# Reshaping a minibinder against flagellar FliJ

The surface covered by this binder lay on FliJ, a flagellar protein from Duganella sacchari. It spanned a loop and the start of a helix near the N-terminus, along with a later helical stretch that ran from leucines toward polar side chains. The binder, 64 residues in three helices, met it with helices 1 and 2. All structures and binding effects described here were computed, and none was measured.

Target sequence: MSGADLRGFRYALAPLLERQRWQLEAQQRQLAVQQQAIARDAAHQRALEQRYRAFGEASGRELTAGFDLARHQRHLAYLAQLRGEILGVAAELEFKREQEREQRVLCQQLQCKLDLLEQHREQAAADYGQQQASRIASEMDREWMARRVWHAQTEPQA

Starting binder: MSESEEEQYRSAIRILYEMARDSDDDDDIEESYEALLEQVRSDGSSSSEIEKALADFERWWRRA

Modelled complex:
């Protein structure tokens, strides 16, 4: 369908388009870094939760086999410490997920602006191509007619 | 000037307003404005309304 000659086409808003591409790429890299940090923290949270459950189960089996008040108190203190760590990591993770949501919105906004500029550029290029085709056709018609007039004036009568 | 060409220029001006409102990068805005103004003037069939709209944008932009 398209075979338009776009030589000479210059998009007036090209500086804005390039800036928008750069900004989107930079924001996408920043989002990826945040997502990696979230993944690491989520894995750490899961490891802490597993330690809590495993220690609690092991501690419960020891108490069934033989009760020692001092040991039980130490086990409860450690479980309380682990629980505190888990709650702290969960709070930090929620804060990072909120930051990620905000970064996603910014990426969406930048993408929408880029899509707008790219669509506008495509239309401008199409309009330019049609103008060039019309101009070329008109020039060819004038050249063709001039050639016919010249030949008619200069052909010998035989 | 074709209706498509006029719509293209009006769309470009709208985009300039949106980008200038959100952007700290005055160099890209100015370069694009100057390029757009040059295209409108060189087109030869542009309406005075498009040139006036660009002038309105520049006055607004430089006051901000």
């Amino acid at each position: 369908m398209s075979g338009a000659d776009l030589r000479g086409f210059r998009y007036a808003l090209a500086p804005l388009l390039e800036r928008q591409r750069w900004q989107l790429e930079a924001q996408q890299r920043q989002l990826a870094v945040q997502q990696q940090a979230i993944a690491r923290d989520a894995a750490h949270q899961r490891a802490l939760e597993q330690r809590y459950r495993a220690f609690g189960e092991a501690s419960g089996r020891e108490l069934t086999a033989g009760f020692d008040l001092a040991r039980h108190q130490r086990h409860l203190a450690y479980l309380a410490q682990l629980r505190g760590e888990i709650l702290g990591v969960a709070a930090e993770l929620e804060f990072k997920r909120e930051q990620e949501r905000e970064q996603r919105v910014l990426c969406q906004q930048l993408q929408c602006k880029l899509d707008l500029l790219e669509q506008h550029r495509e239309q401008a290029a199409a309009d330019y191509g049609q103008q060039q085709a019309s101009r070329i056709a008109s020039e060819m018609d004038r050249e063709w007619m001039a050639r016919r007039v010249w030949h008619a004036q200069t052909e010998p009568q035989a | 000037m074709s209706e498509s060409e006029e719509e293209q220029y009006r769309s470009a001006i709208r985009i300039l307003y949106e980008m200038a409102r959100d952007s700290d990068d005055d160099d890209d805005i100015e370069e694009s404005y100057e390029a757009l103004l040059e295209q409108v003037r060189s087109d030869g069939s542009s309406s005075s309304e498009i040139e006036k709209a660009l002038a309105d944008f520049e006055r607004w932009w430089r006051r901000a």

Every mutation was made in the binder, and each variant was compared with the parent sequence, the best design up to that point.

## 1. Positions 5 and 8

Changing glutamate 5 to phenylalanine and glutamine 8 to lysine gave a variant that ranked worse. Phe5 still lay against target Gln131 but could not keep glutamate's hydrogen bond. Lys8 lost glutamine's packing on target Ala124 and its backbone hydrogen bond to His120. Either mutation could have been responsible.

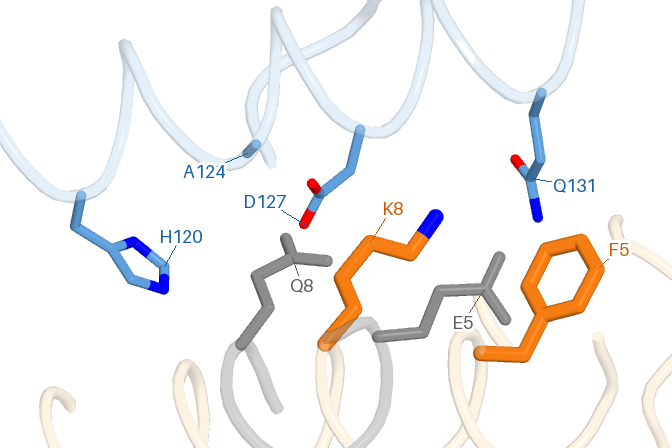
Lys8 and Phe5 near target His120, Ala124, Asp127 and Gln131, with old side chains gray, new ones orange and target residues blue. Only one of the repeated predictions is pictured each time, with dashes for its possible hydrogen bonds; a bond that most other predictions lack is treated as absent in the text.

## 2. Positions 19, 29, 36 and 39

Methionine 19 to valine, isoleucine 29 to tyrosine, leucine 36 to phenylalanine and glutamine 39 to phenylalanine together ranked far worse. No reliable complex emerged. In the parent, Met19 had covered target Leu16, Lys113 and Leu117, which a short valine might not reach. Gln39 had hydrogen-bonded to the backbone of target Arg10, which a phenyl ring cannot do.

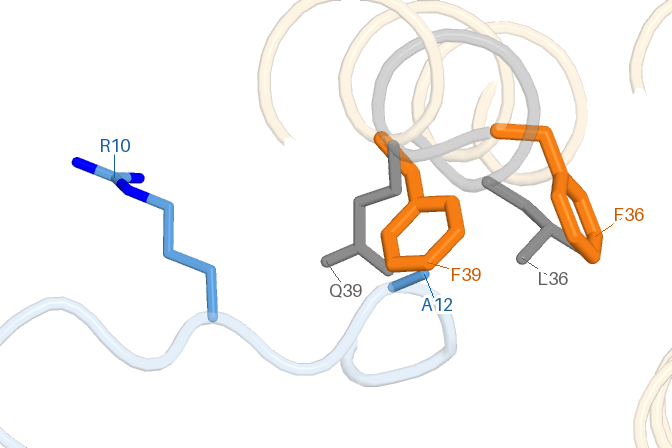
Phe39 and Phe36 near target Arg10 and Ala12, with the variant laid onto the earlier pose.

## 3. Position 12

With alanine 12 to methionine, the modelled interaction got weaker. The binder's alanine had rested on target Leu13, and the variant's placement was uncertain. There was probably too little room for a long side chain.

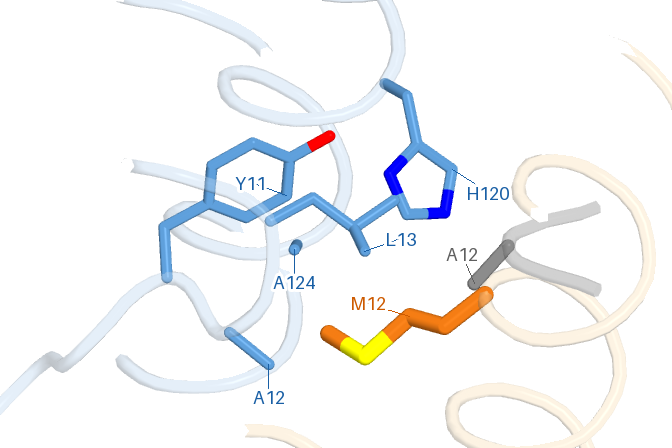
Met12 near target Leu13, His120 and Ala124.

## 4. Positions 25 and 32

Aspartate 25 to asparagine with serine 32 to alanine was predicted to bind more weakly. Position 25 only grazed the target in either form. Ala32 kept serine's contact with target Leu16 but not with Leu13, and the binder's Gln39 lost its backbone partner, suggesting a looser fit for helix 2.

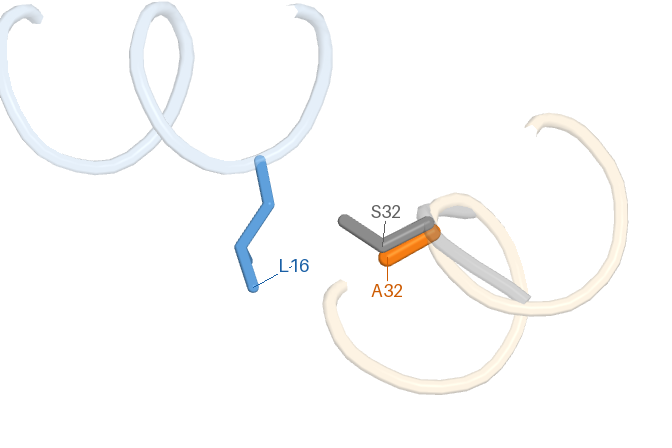
Ala32 beside target Leu16, with the old binder laid onto the new pose.

## 5. Positions 32 and 36

The next variant, serine 32 to isoleucine plus leucine 36 to tryptophan, ranked far worse. Ser32 had nestled against target Leu13 and Leu16, and Leu36 against target Ala12. Enlarging both may have crowded this face, though the variant could not be placed well enough to tell.

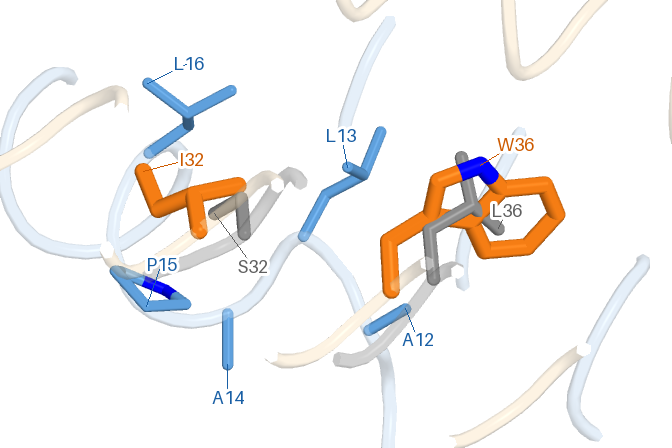
Ile32 and Trp36 near target Ala12, Leu13 and Leu16, with the variant laid onto the earlier pose.

## 6. Positions 24 and 28

Aspartate 24 to phenylalanine and aspartate 28 to serine made the modelled interaction stronger. Asp24, in the loop after helix 1, had made no lasting contact, whereas Phe24 lay across target Leu16, Arg19 and Gln20. Ser28 kept aspartate's contact with target Arg19 and added Pro15 and Leu16. Burying more nonpolar surface plausibly helped, and both mutations entered the parent sequence.

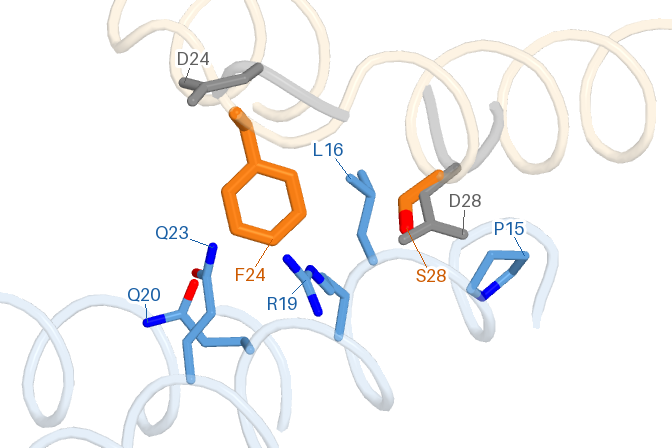
Ser28 and Phe24 near target Pro15, Leu16, Arg19, Gln20 and Gln23.

## 7. Position 5

Glutamate 5 to methionine was predicted to bind more tightly and was carried forward. Methionine gave up the hydrogen bond to target Gln131 and only brushed that residue and Asp127, while the binder's Ser11 gained a hydrogen bond to target His120. These contacts did not clearly explain the gain, though removing a negative charge near target Asp127 may have helped.

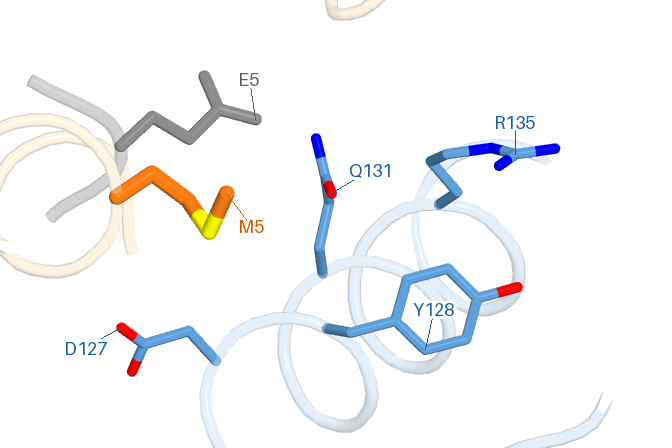
Met5 near target Asp127, Tyr128, Gln131 and Arg135.

## 8. Positions 28 and 29

Serine 28 to aspartate, combined with isoleucine 29 to valine, ranked far worse. The binder shifted, and Asp28 left serine's site on target Pro15, Leu16 and Arg19 to form a salt bridge with Lys113. Val29 lost isoleucine's faint touch on target Leu16, and Phe24 came off its patch. The new charge pair apparently could not repay the lost packing.

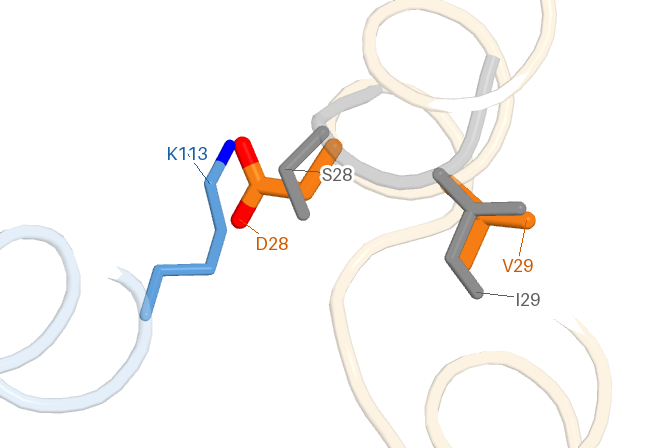
Asp28 and Val29 with target Lys113, the old binder laid onto the new pose.

## 9. Positions 8 and 28

Glutamine 8 to asparagine with serine 28 to aspartate left the ranking about the same, so the parent stayed. Gln8 had rested on target Ala124, and the shorter Asn8 also hydrogen-bonded with the side chain and backbone of His120. Asp28 formed a salt bridge with target Arg19 but lost Leu16. Gains and losses may have cancelled, and aspartate alone seemed unlikely to explain the previous variant's large drop.

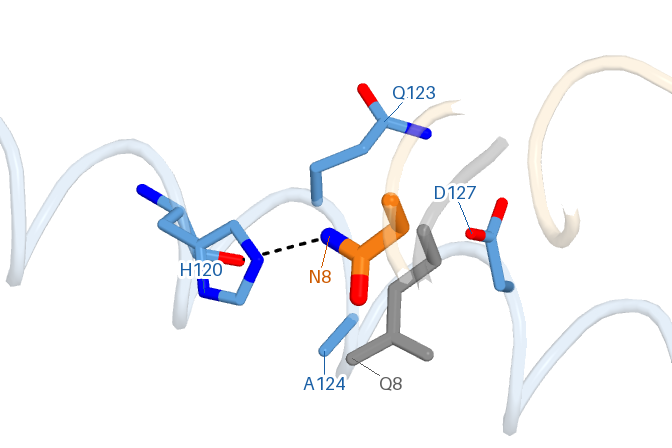
Asn8 near target His120, Gln123, Ala124 and Asp127.

## 10. Positions 22, 31, 32 and 43

The modelled interaction weakened with aspartate 22 to tyrosine, glutamate 31 to lysine, serine 32 to alanine and aspartate 43 to glutamate. Tyr22 gave up a salt bridge with target Lys113. Ala32 lacked the hydrogen bond that serine now made to the backbone of target Leu16. Contacts at positions 31 and 43 held steady, leaving those polar losses as plausible causes.

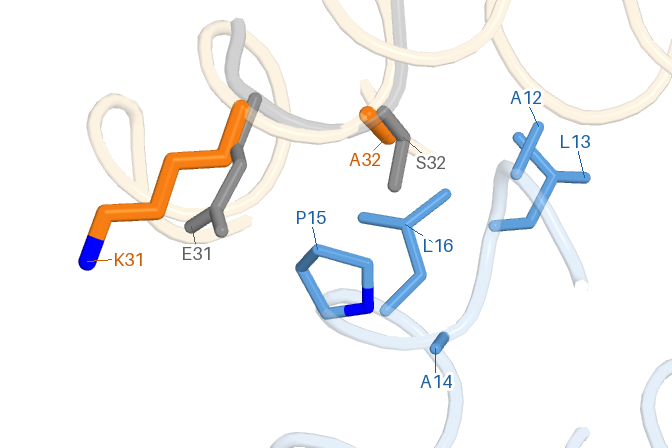
Ala32 and Lys31 near target Leu13, Pro15 and Leu16.

## 11. Positions 8, 19, 31 and 58

Glutamine 8 to asparagine, methionine 19 to phenylalanine, glutamate 31 to leucine and glutamate 58 to lysine together ranked better. Asn8 again hydrogen-bonded with target His120. Met19 had by now only skimmed the surface, but the broader Phe19 pressed on target Leu16, Gln20, Lys113 and Leu117. Leu31 offered target Pro15 a nonpolar partner in place of a charged one, while Lys58, in helix 3, made no steady contact. No mutation could be credited alone, and all four passed into the parent sequence.

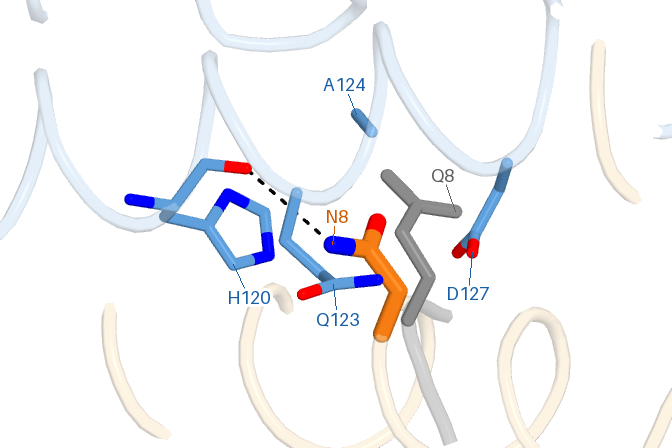
Asn8 beside target His120, Gln123, Ala124 and Asp127.

## 12. Position 26

Aspartate 26 to proline ranked about level with the parent and was not kept. Neither residue engaged the target, and the start of a helix often tolerates proline.

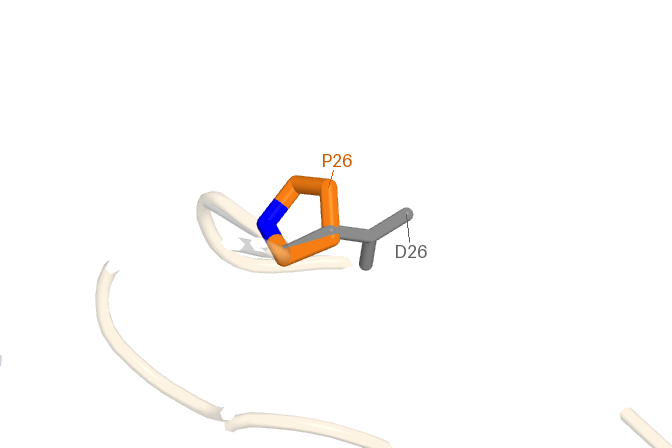
Pro26, with no target residue close enough to be drawn.

## 13. Position 32

On its own, serine 32 to leucine was predicted to bind far more weakly. Leucine added target Pro15 to its contacts with Leu13 and Leu16 but lost the hydrogen bond to the Leu16 backbone. The binder's Phe24 slipped off target Gln20 and Gln23, and Ser28 off Pro15. The bulk probably pushed these neighbours away.

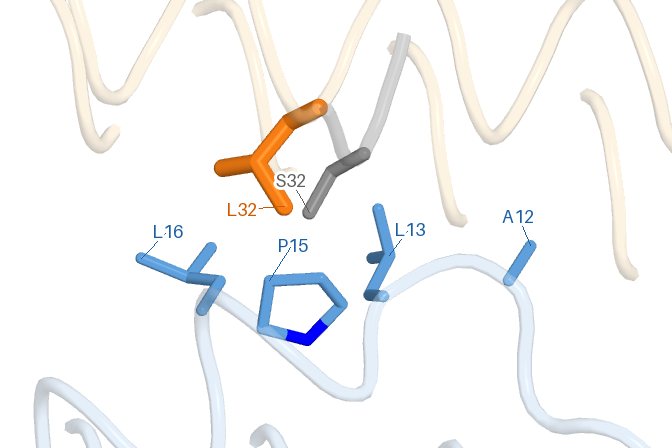
Leu32 near target Ala12, Leu13, Pro15 and Leu16.

## 14. Positions 15 and 16

Isoleucine 15 to methionine with leucine 16 to aspartate ranked far worse. No dependable binding geometry was found. Ile15 had sat among target Leu13, Leu116, Leu117 and His120, and the binder's Leu16 on target Leu13. A charge would probably be costly in such nonpolar surroundings, though methionine may have contributed too.

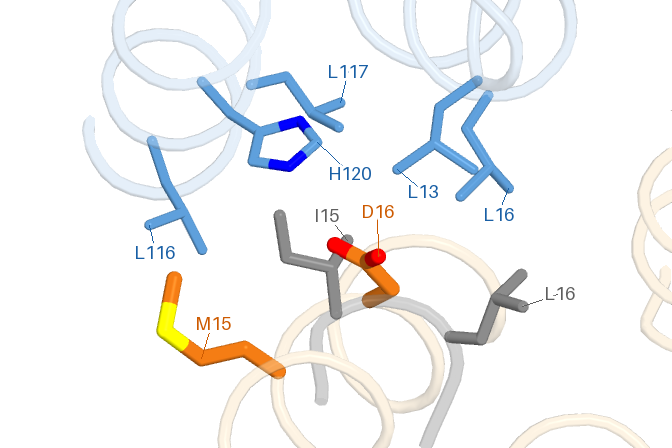
Met15 and Asp16 near target Leu13, Leu116, Leu117 and His120, with the variant laid onto the earlier pose.

## 15. Position 18

Glutamate 18 to glutamine left predicted binding essentially unchanged, and the parent was retained. Both side chains only grazed target Lys113 and Leu116, so this charge seemed to matter little.

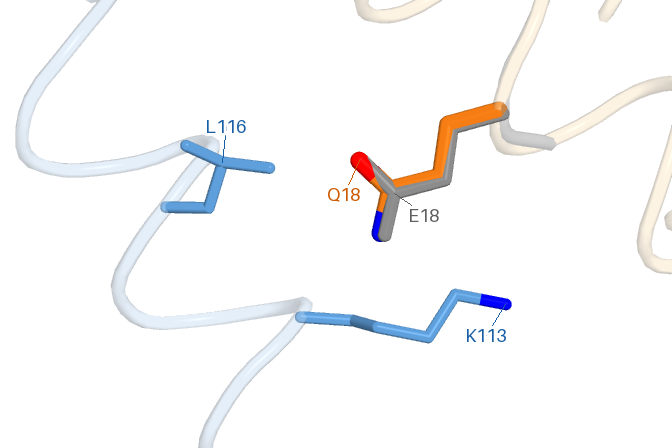
Gln18 near target Lys113 and Leu116.

## 16. Positions 5, 31, 32 and 36

With methionine 5 to phenylalanine, leucine 31 to isoleucine, serine 32 to proline and leucine 36 to phenylalanine, the modelled interaction got much weaker. The complex was too uncertain to read contacts from. Proline removed the hydroxyl that had reached the target's Leu16 backbone and may have distorted helix 2, but the other mutations could have shared the blame.

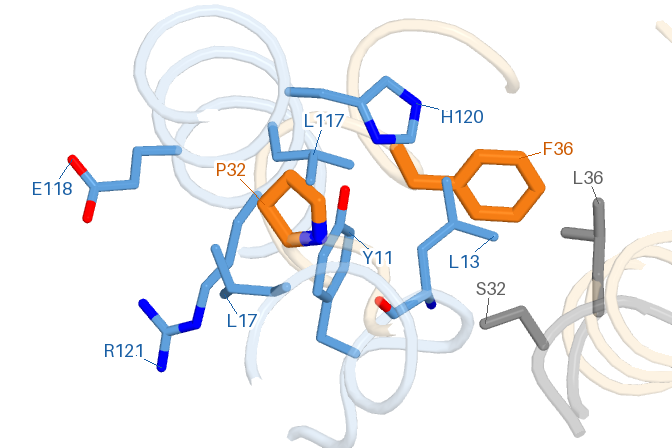
Pro32 and Phe36 with target Tyr11, Leu13, Leu117 and His120, the variant laid onto the earlier pose.

## What this surface asked of a binder

Variant 11 was the best design overall. It ranked far better than the start and had a confidently predicted interface, carrying Met5, Asn8, Phe19, Phe24, Ser28, Leu31 and Lys58.

Final binder: MSESMEENYRSAIRILYEFARDSFDDDSIELSYEALLEQVRSDGSSSSEIEKALADFKRWWRRA

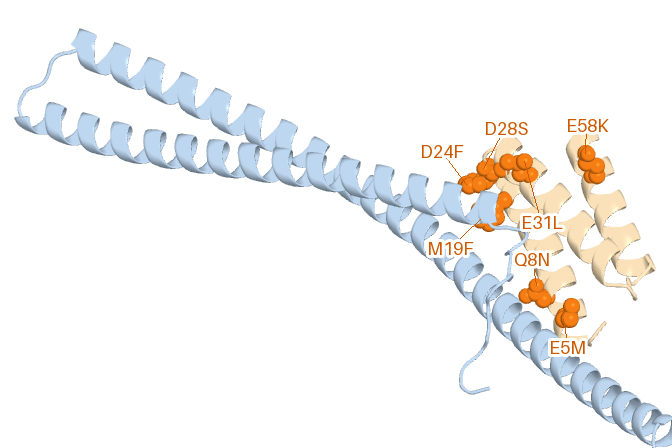
The whole final complex, with the target pale blue, the binder pale orange and side chains that differ from the start as orange spheres.

The predictions favored a nonpolar centre, with binder Ile15, Leu16 and Phe19 covering the target's leucines. They extended it with Phe24 over target Leu16 and Arg19, and Leu31 on Pro15. Around it, the favored design paired binder Asn8 with target His120, Asp22 with Lys113 and Gln39 with the Arg10 backbone, and put uncharged Met5 beside Asp127. Most of these choices were tested only in combination.

The predictions also favored small side chains where the proteins came close: alanine at binder position 12 and especially serine at 32, where every variant with a replacement ranked worse. They argued against bulk at those sites and, less directly, against aromatic rings at 36, charge at 16 and any change that lifted Phe24 off the target.